Designing a nanobody against a DUF952 protein from Euzebya

This site on the DUF952 domain-containing protein from Euzebya posed a problem of mixed chemistry. Aromatic and aliphatic side chains lay among acidic, basic and hydroxyl groups, so a binder had to cover greasy surface without stranding polar atoms. All structures and outcomes here were model predictions, and experiments might show different effects on binding.

Target sequence: MTAGPVIVHVIGRDEWAAVADVLAPASLEVEGFVHCADPDQVAGVIERYYADRDDLLLLQIDVGRVEAPIVREDTTGRGEAFPHVYGPIPRAAVVDVTPA

Starting nanobody: DVQLVESGGGLVQPGGSLRLSCAASGDIDDFYYMGWYRQAPGKQRELVATILRNGRTNYADSVKGRFTISRDNAKNTVYLQMNSLRPEDTAVYYCNAREDAFNVDGPEYWGQGTLVTVSS

The two are predicted to dock like this:
């Protein structure tokens, strides 16, 4: 038996404060999925997409508590696949919140 | 400077078809996604369709099966084929694009809009 795997969602403090029962970022409506990363991908995501931000939190998401499909895919064309969650994520699936 | 220019709007009868185009020009070569929104009088702007760089698409439920989004990455152009048009599709249609994934603070670009009127 191994510890349950986690994926990470990067979010601003104010956006996280507004989340009630489910995490449903704008990308879910616009792109059809929530952007996540495996833990070893997080530093690259911050550097490439969020370098100028100092208001970010890392949400550690227990994969076992996510009912929506998780599909690892490369939508950016940069040769790196990321876990995309095709539905809202229950707040209860977030098992840790740390500063980025 | 980046500009998005829509074309292809007009007046069409119910059941008819239109094809919208949106061409990007300026100092940017590529977008993570391009898409279409629409706004009817007195209503909020709503998503119609998006297409990602790799070709993956997402559609509003109200247009699935009737509208098809496509893109030509070499031309930085996105198209919306609208079939089986209904009066409730009447709206100004806006082209939209973003450079990068992950909800980053990068620029979001909007066109001027093109009017689609579906009326007998």
């Amino acid at each position: 038996m191994t510890a349950g795997p986690v994926i990470v969602h990067v979010i601003g403090r104010d956006e996280w404060a507004a989340v009630a029962d489910v995490l449903a970022p704008a990308s879910l409506e616009v792109e059809g999925f929530v952007h996540c990363a495996d833990p070893d991908q997080v530093a690259g995501v911050i550097e490439r997409y969020y370098a100028d931000r100092d208001d970010l939190l890392l949400l550690q998401i227990d994969v076992g508590r996510v009912e929506a499909p998780i599909v690892r895919e490369d939508t950016t064309g940069r040769g790196e696949a990321f876990p995309h969650v095709y539905g809202p994520i229950p707040r209860a699936a977030v098992v840790d919140v740390t500063p980025a | 400077d980046v500009q998005l220019v829509e074309s292809g709007g007009g007046l069409v009868q119910p059941g008819g078809s239109l094809r919208l185009s949106c061409a990007a020009s300026g100092d940017i070569d590529d977008f993570y996604y391009m898409g279409w929104y629409r706004q009817a009088p007195g209503k909020q702007r709503e998503l119609v369709a998006t297409i990602l760089r790799n070709g993956r698409t997402n559609y509003a439920d109200s247009v699935k099966g009737r509208f098809t989004i496509s893109r030509d990455n070499a031309k930085n152009t996105v198209y919306l084929q609208m079939n089986s048009l209904r009066p409730e599709d009447t709206a100004v249609y806006y082209c939209n694009a973003r450079e990068d994934a992950f909800n980053v603070d990068g620029p979001e670009y909007w066109g001027q809009g093109t009017l689609v009127t579906v009326s007998s």

Numbering runs sequentially along each chain rather than following an antibody scheme. Changes were always made in the nanobody, and each variant was built on and compared with the current lead, initially the starting design.

1. Tyrosine 32 to leucine in CDR1 was paired with asparagine 103 to glutamate in CDR3. Tyr32 had hydrogen-bonded to target Glu31 and Thr75 and also lain against His35 and Thr76, while Asn103 only grazed target Tyr50. The variant ranked far lower, and the model could not place it reliably. Losing the tyrosine's ring and hydroxyl was a plausible cause, though the added charge could have contributed.

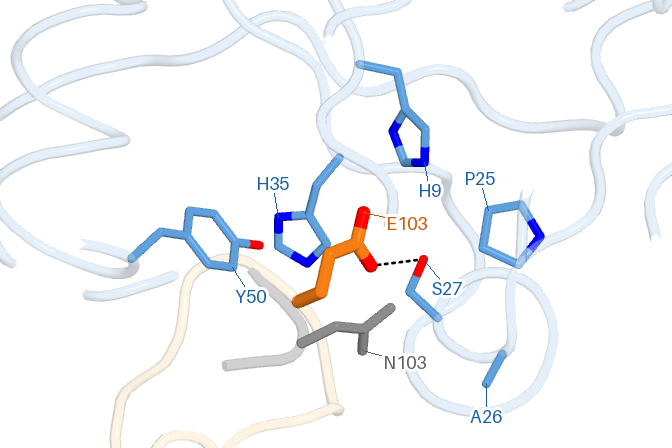
Asparagine 103 to glutamate, with the old side chain gray, the new one orange, and target residues including His35 and Tyr50 blue. These views use one predicted model apiece and draw its polar contacts as dashes; the description keeps to bonds found in a majority of the models.

2. Phenylalanine 102 to histidine altered a CDR3 residue nestled among target His35, Val45, Tyr49, Tyr50 and Phe82. By the model, this variant was less likely to bind. Histidine kept the backbone hydrogen bond to Tyr50 but no longer packed against it. A smaller, more polar ring probably suited this largely hydrophobic pocket less well.

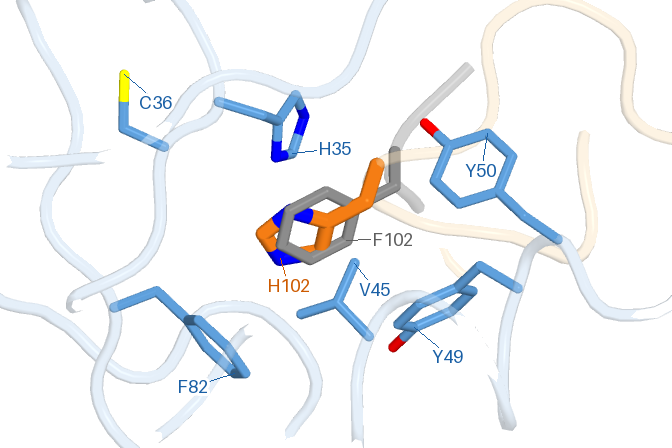
Phenylalanine 102 to histidine, with target His35, Val45, Tyr49, Tyr50 and Phe82.

3. Phenylalanine 102 to methionine, in the same pocket, came with aspartate 105 to proline, at a CDR3 residue salt-bridged to target Arg53. The pair scored below the current lead. Methionine reached only target Tyr49 and Tyr50, and proline made no lasting contact. Either the emptier pocket or the missing bridge could have been responsible.

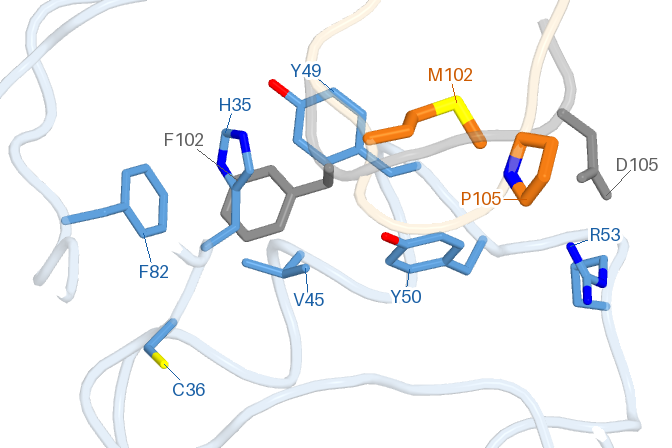
Phenylalanine 102 to methionine and aspartate 105 to proline, with target Tyr49, Tyr50, Arg53 and Phe82.

4. Phenylalanine 102 to tryptophan replaced the ring lying between target His35, Val45, Tyr49, Tyr50 and Phe82. The change was predicted to stabilize the complex, and this variant became the current lead. Tryptophan retained those contacts and the backbone bond to Tyr50, and extended to target Cys36 and Ala37. Its larger ring apparently filled space that phenylalanine had left open.

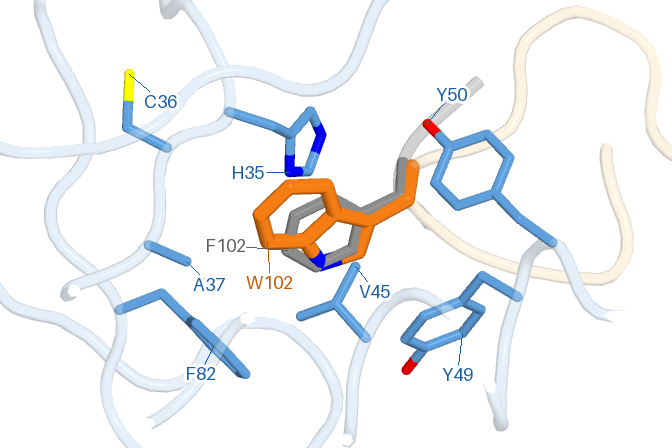
Phenylalanine 102 to tryptophan, with target His35, Cys36, Ala37, Tyr49 and Tyr50.

5. Tyrosine 33 to arginine in CDR1 was combined with aspartate 105 to arginine. In the current lead, Tyr33 rested on target Val30 and Asp105 paired with target Arg53. The variant ranked higher, and both changes were carried forward. Arg33 still covered Val30 and added a salt bridge to target Glu31. Arg105 bridged to target Asp55, although it lay against the like-charged Arg53, and nanobody Tyr32 lost its bond to target Thr75. The new ion pairs probably outweighed these costs, but neither change was tested alone.

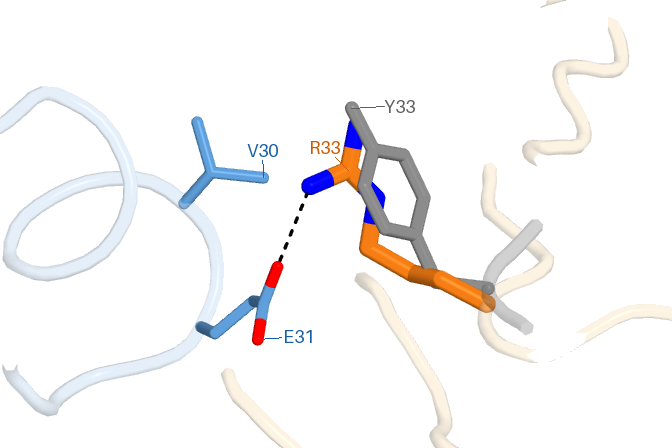
Tyrosine 33 to arginine, with target Val30 and Glu31.

6. Asparagine 103 to aspartate charged a residue that by now touched target Tyr50 and hydrogen-bonded to target Arg53 and the Tyr49 backbone. The variant scored about level with the current lead and was not kept. Asp103 gave up those contacts and made a backbone hydrogen bond to Tyr50, while nanobody Trp102 lost its own. The loop seemed to have rearranged its bonds without net benefit.

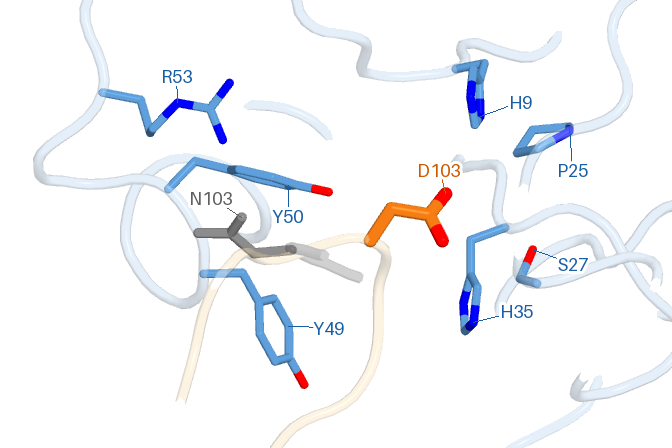
Asparagine 103 to aspartate, with target Tyr49, Tyr50 and Arg53.

7. Alanine 101 to proline in CDR3 accompanied asparagine 103 to aspartate. Ala101 had brushed target His35, Tyr49 and Thr76, and Asn103 had engaged target Tyr49, Tyr50 and Arg53. This variant was inferior by the score. Proline settled against Tyr49 and Thr76, but Asp103 made only glancing contacts, and nanobody Asp100 lost a salt bridge to target Arg78. Since the aspartate alone had been neutral, proline was the likelier cause, perhaps by constraining the loop.

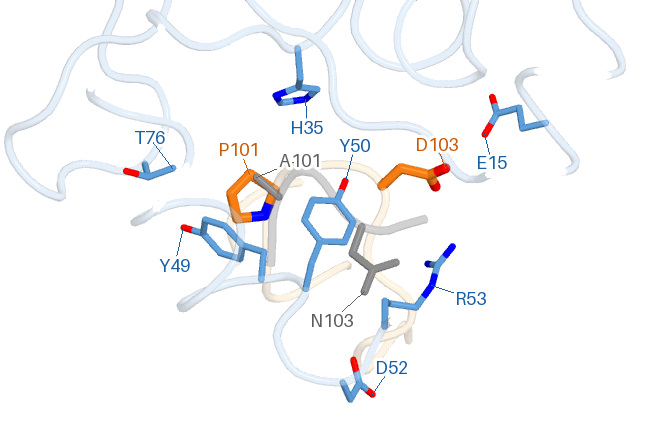
Alanine 101 to proline and asparagine 103 to aspartate, with target Tyr49, Tyr50, Arg53 and Thr76.

8. Asparagine 58 to glycine removed a CDR2 side chain that lay on target Glu31 and hydrogen-bonded to the backbone of Glu29 and Val30. The model judged the variant much less likely to bind. Glycine held no persistent contact, and nanobody Leu52 slipped off target Phe33. New hydrogen bonds elsewhere did not compensate, which suggested that the amide anchored CDR2 to this stretch of target backbone.

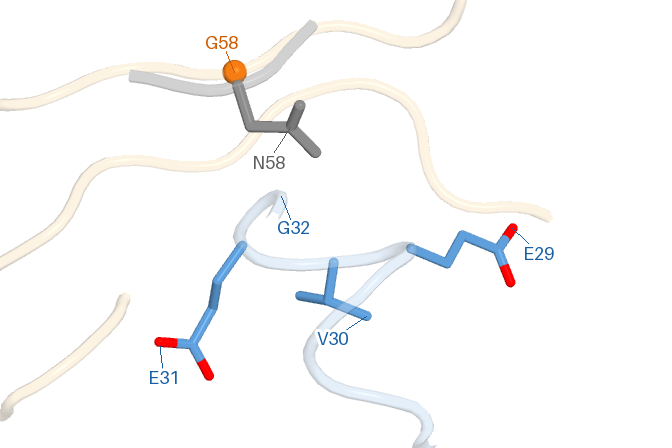
Asparagine 58 to glycine, with target Glu29, Val30, Glu31 and Gly32.

9. Arginine 105 to tyrosine replaced the residue that paired with target Asp55 and lay against target Arg53. The result ranked lower. Tyrosine still touched Arg53 and hydrogen-bonded to target Glu15 and the Gly12 backbone. However, the Asp55 bridge was gone, as were the links from nanobody Asp100 to target Arg78 and nanobody Asn103 to target Arg53. Neutral hydrogen bonds were probably a poor trade for ion pairs here.

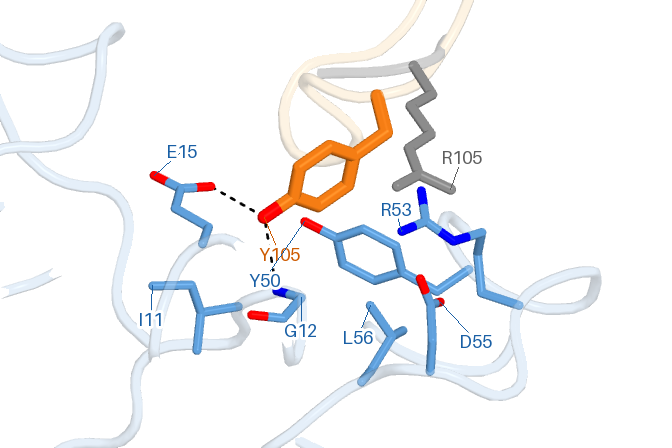
Arginine 105 to tyrosine, with target Gly12, Glu15, Arg53 and Asp55.

10. Tyrosine 32 to isoleucine and arginine 33 to glutamine were made together. Tyr32 had hydrogen-bonded to target Glu31 and touched Thr75 and Thr76, while Arg33 covered target Val30 and formed a salt bridge with Glu31. The variant scored far below the current lead, with no dependable binding arrangement. Removing both the hydroxyl and the positive charge facing Glu31 may have been too much, though their shares could not be separated.

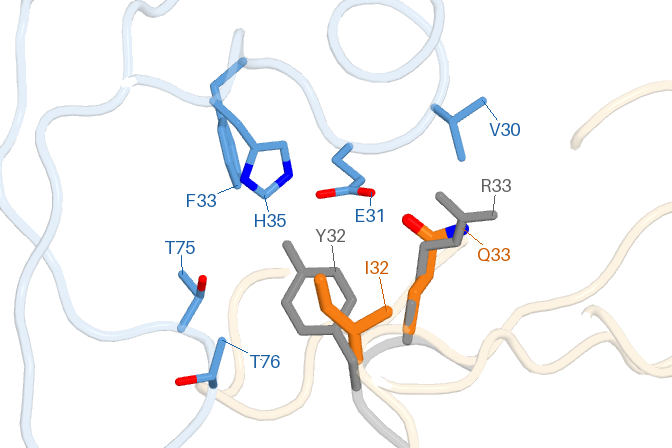
Tyrosine 32 to isoleucine and arginine 33 to glutamine, laid onto the earlier design's pose, with target Val30, Glu31, Thr75 and Thr76.

11. Leucine 52 to threonine shortened a CDR2 side chain that spanned target Glu31, Phe33 and Thr75. This was predicted to destabilize the complex greatly. Threonine touched only Thr75, and although nanobody Tyr32 and Arg56 gained contacts there, CDR3 lost links to target Arg53 and Arg78. The smaller, more polar residue probably left a nonpolar gap unfilled.

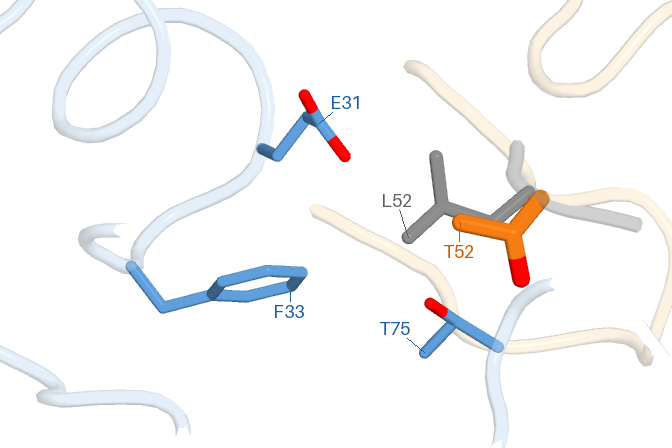
Leucine 52 to threonine, with target Glu31, Phe33 and Thr75.

12. Arginine 53 to phenylalanine in CDR2 came with aspartate 100 to asparagine, asparagine 103 to aspartate and valine 104 to glutamate in CDR3. Nanobody Arg53 had bonded to the target's Thr76 backbone, close to the like-charged Arg78. Asp100 had touched target Tyr49 and bridged to Arg78, Asn103 had engaged target Tyr49, Tyr50 and Arg53, and Val104 had no regular partner. The combination was superior by the score and became the current lead. Phe53 lay on target Thr76 and Gly77, Asn100 bonded to the Tyr49 backbone, and Asp103 formed a salt bridge with target Arg53. Glu104 touched target Ala26, though near the acidic Glu31. Nanobody Tyr32 and Asn54 also gained hydrogen bonds to target Thr75. Relieving the repulsion near Arg78 may have helped, but no single change could be credited.

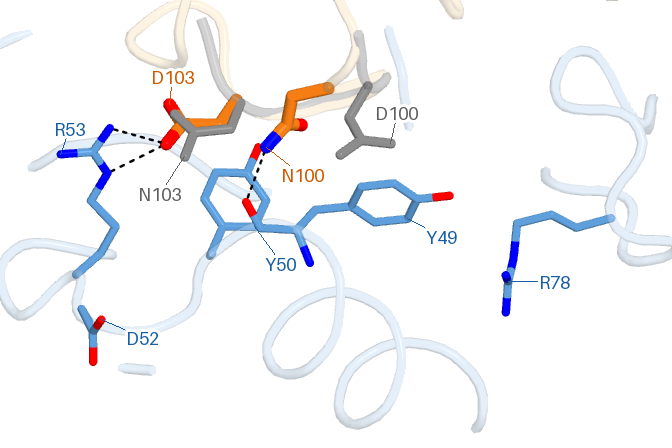
Aspartate 100 to asparagine and asparagine 103 to aspartate, with target Tyr49, Tyr50, Arg53 and Arg78.

13. Asparagine 54 to leucine altered a CDR2 residue hydrogen-bonded to the backbone of target Asp74 and Thr75. The ranking hardly moved, and the current lead stayed. Leucine made no such bonds but lay against target Asp74, Thr75 and Gly77, while nanobody Phe53 lost its hold on target Thr76 and Gly77. Gains and losses seemed to cancel.

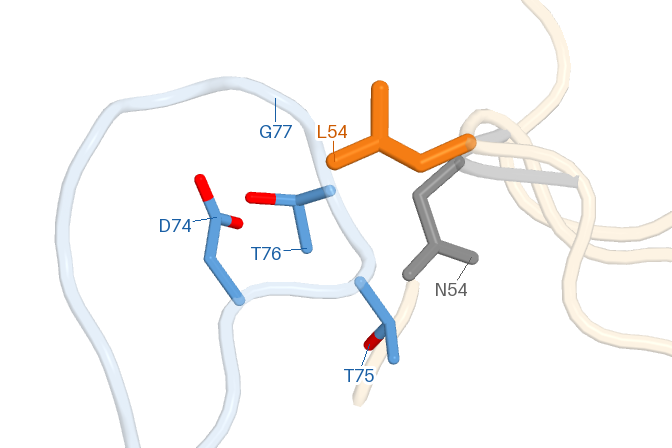
Asparagine 54 to leucine, with target Asp74, Thr75, Thr76 and Gly77.

14. This variant combined tyrosine 32 to lysine, asparagine 58 to aspartate, tryptophan 102 to tyrosine and arginine 105 to threonine. The old residues had respectively bonded to target Glu31 and Thr75, gripped the Glu29 and Val30 backbone, filled the aromatic pocket, and paired with target Asp55. It ranked far lower, and no trustworthy complex emerged. With so much of the interface disturbed, the loss could not be assigned to any one change.

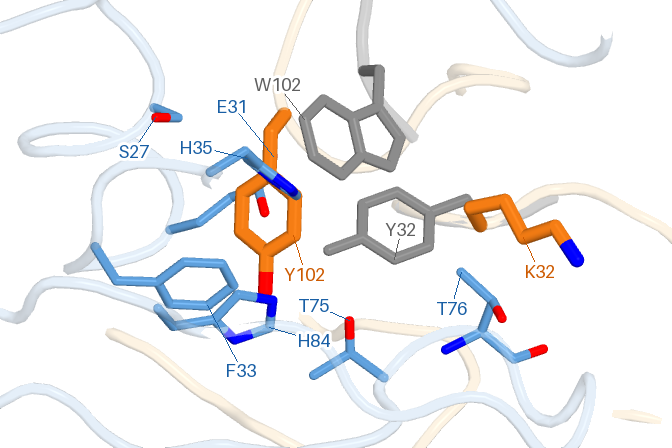
Tyrosine 32 to lysine and tryptophan 102 to tyrosine, laid onto the earlier design's pose, with target Glu31, His35, Thr75 and Thr76.

15. Leucine 52 to lysine revisited the residue resting on target Glu31, Phe33 and Thr75. By the model, binding became far less likely. Lysine touched the same residues, and nanobody Asn58 merely lost its packing against target Val30, so the contacts explained little. Lysine formed no salt bridge with Glu31, and partly burying an unpaired charge may have been the cost.

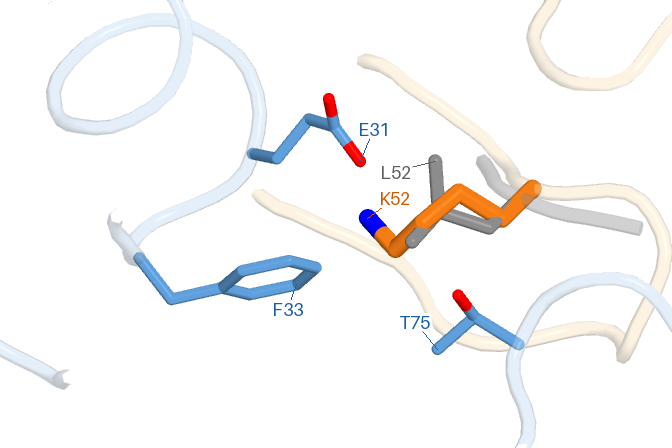
Leucine 52 to lysine, with target Glu31, Phe33 and Thr75.

16. Asparagine 100 to aspartate and arginine 105 to aspartate restored the starting residues at both positions. Asn100 had bonded to the target's Tyr49 backbone, and Arg105 had paired with target Asp55. The variant scored much the same and was set aside. Asp100 bridged to target Arg48 and Arg78, and Asp105 to target Arg53, but nanobody Tyr32 lost contacts with target His35 and Thr75, and Ala101 lost its backbone bond to His35. Those losses may have offset the extra ion pairing.

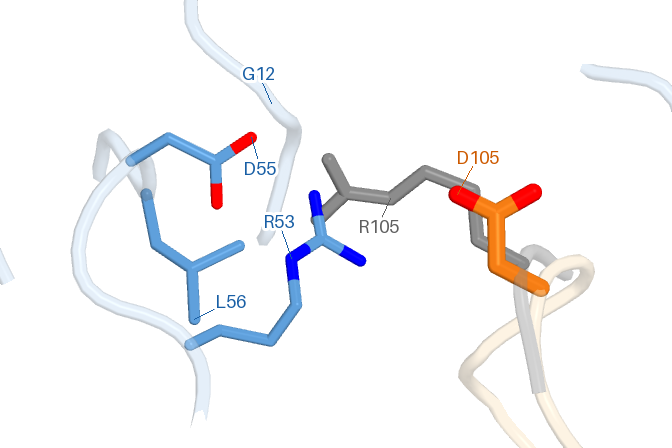
Arginine 105 to aspartate, with target Gly12, Arg53, Asp55 and Leu56.

17. Threonine 50 to serine trimmed a CDR2 residue that touched target Val30 and hydrogen-bonded to its backbone. Predicted stability was essentially unchanged, so threonine stayed. Serine kept the bond and lost the packing, suggesting that the methyl group contributed little.

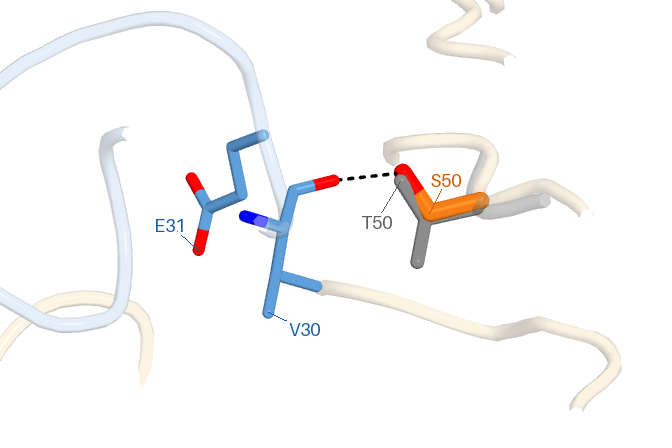
Threonine 50 to serine, with target Val30 and Glu31.

The best design overall was variant 12, which ranked far above the start and had a confidently predicted interface. Its new residues were Arg33, Phe53, Asn100, Trp102, Asp103, Glu104 and Arg105.

Final nanobody: DVQLVESGGGLVQPGGSLRLSCAASGDIDDFYRMGWYRQAPGKQRELVATILFNGRTNYADSVKGRFTISRDNAKNTVYLQMNSLRPEDTAVYYCNARENAWDERGPEYWGQGTLVTVSS

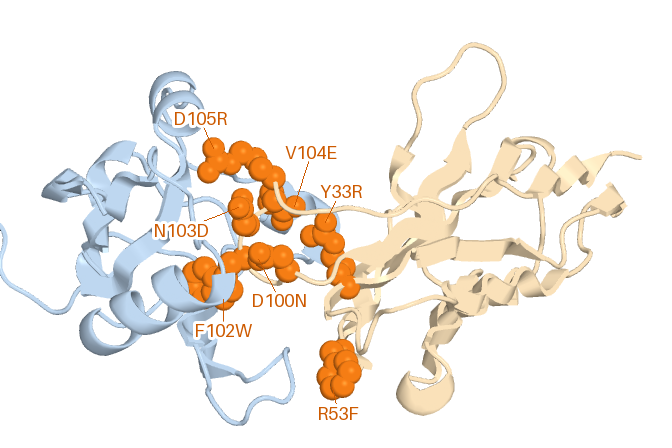
The whole final complex, with the target pale blue, the nanobody pale orange, and side chains that differ from the start as orange spheres.

For this target, the predictions favored a large, mostly nonpolar aromatic at nanobody position 102, with tryptophan filling the pocket around target His35, Tyr49, Tyr50 and Phe82 best among those tried. They also favored leucine at 52 against target Phe33, and asparagine at 58 to hold the target's Glu29 and Val30 backbone. Tyrosine at 32 looked important for target Glu31 and Thr75, although it was only ever replaced alongside other changes. Arginine at 33 and phenylalanine at 53 were likewise supported only in combination.

Elsewhere the model allowed more freedom. Nanobody position 105 seemed to suit either charge, provided it paired with target Arg53 or Asp55. Position 50 accepted either small hydroxyl residue, 54 took asparagine or leucine, and 103 took asparagine or aspartate. The predictions argued against a smaller residue at 102, a short polar or positively charged one at 52, removing the side chain at 58 and, less certainly, proline at 101.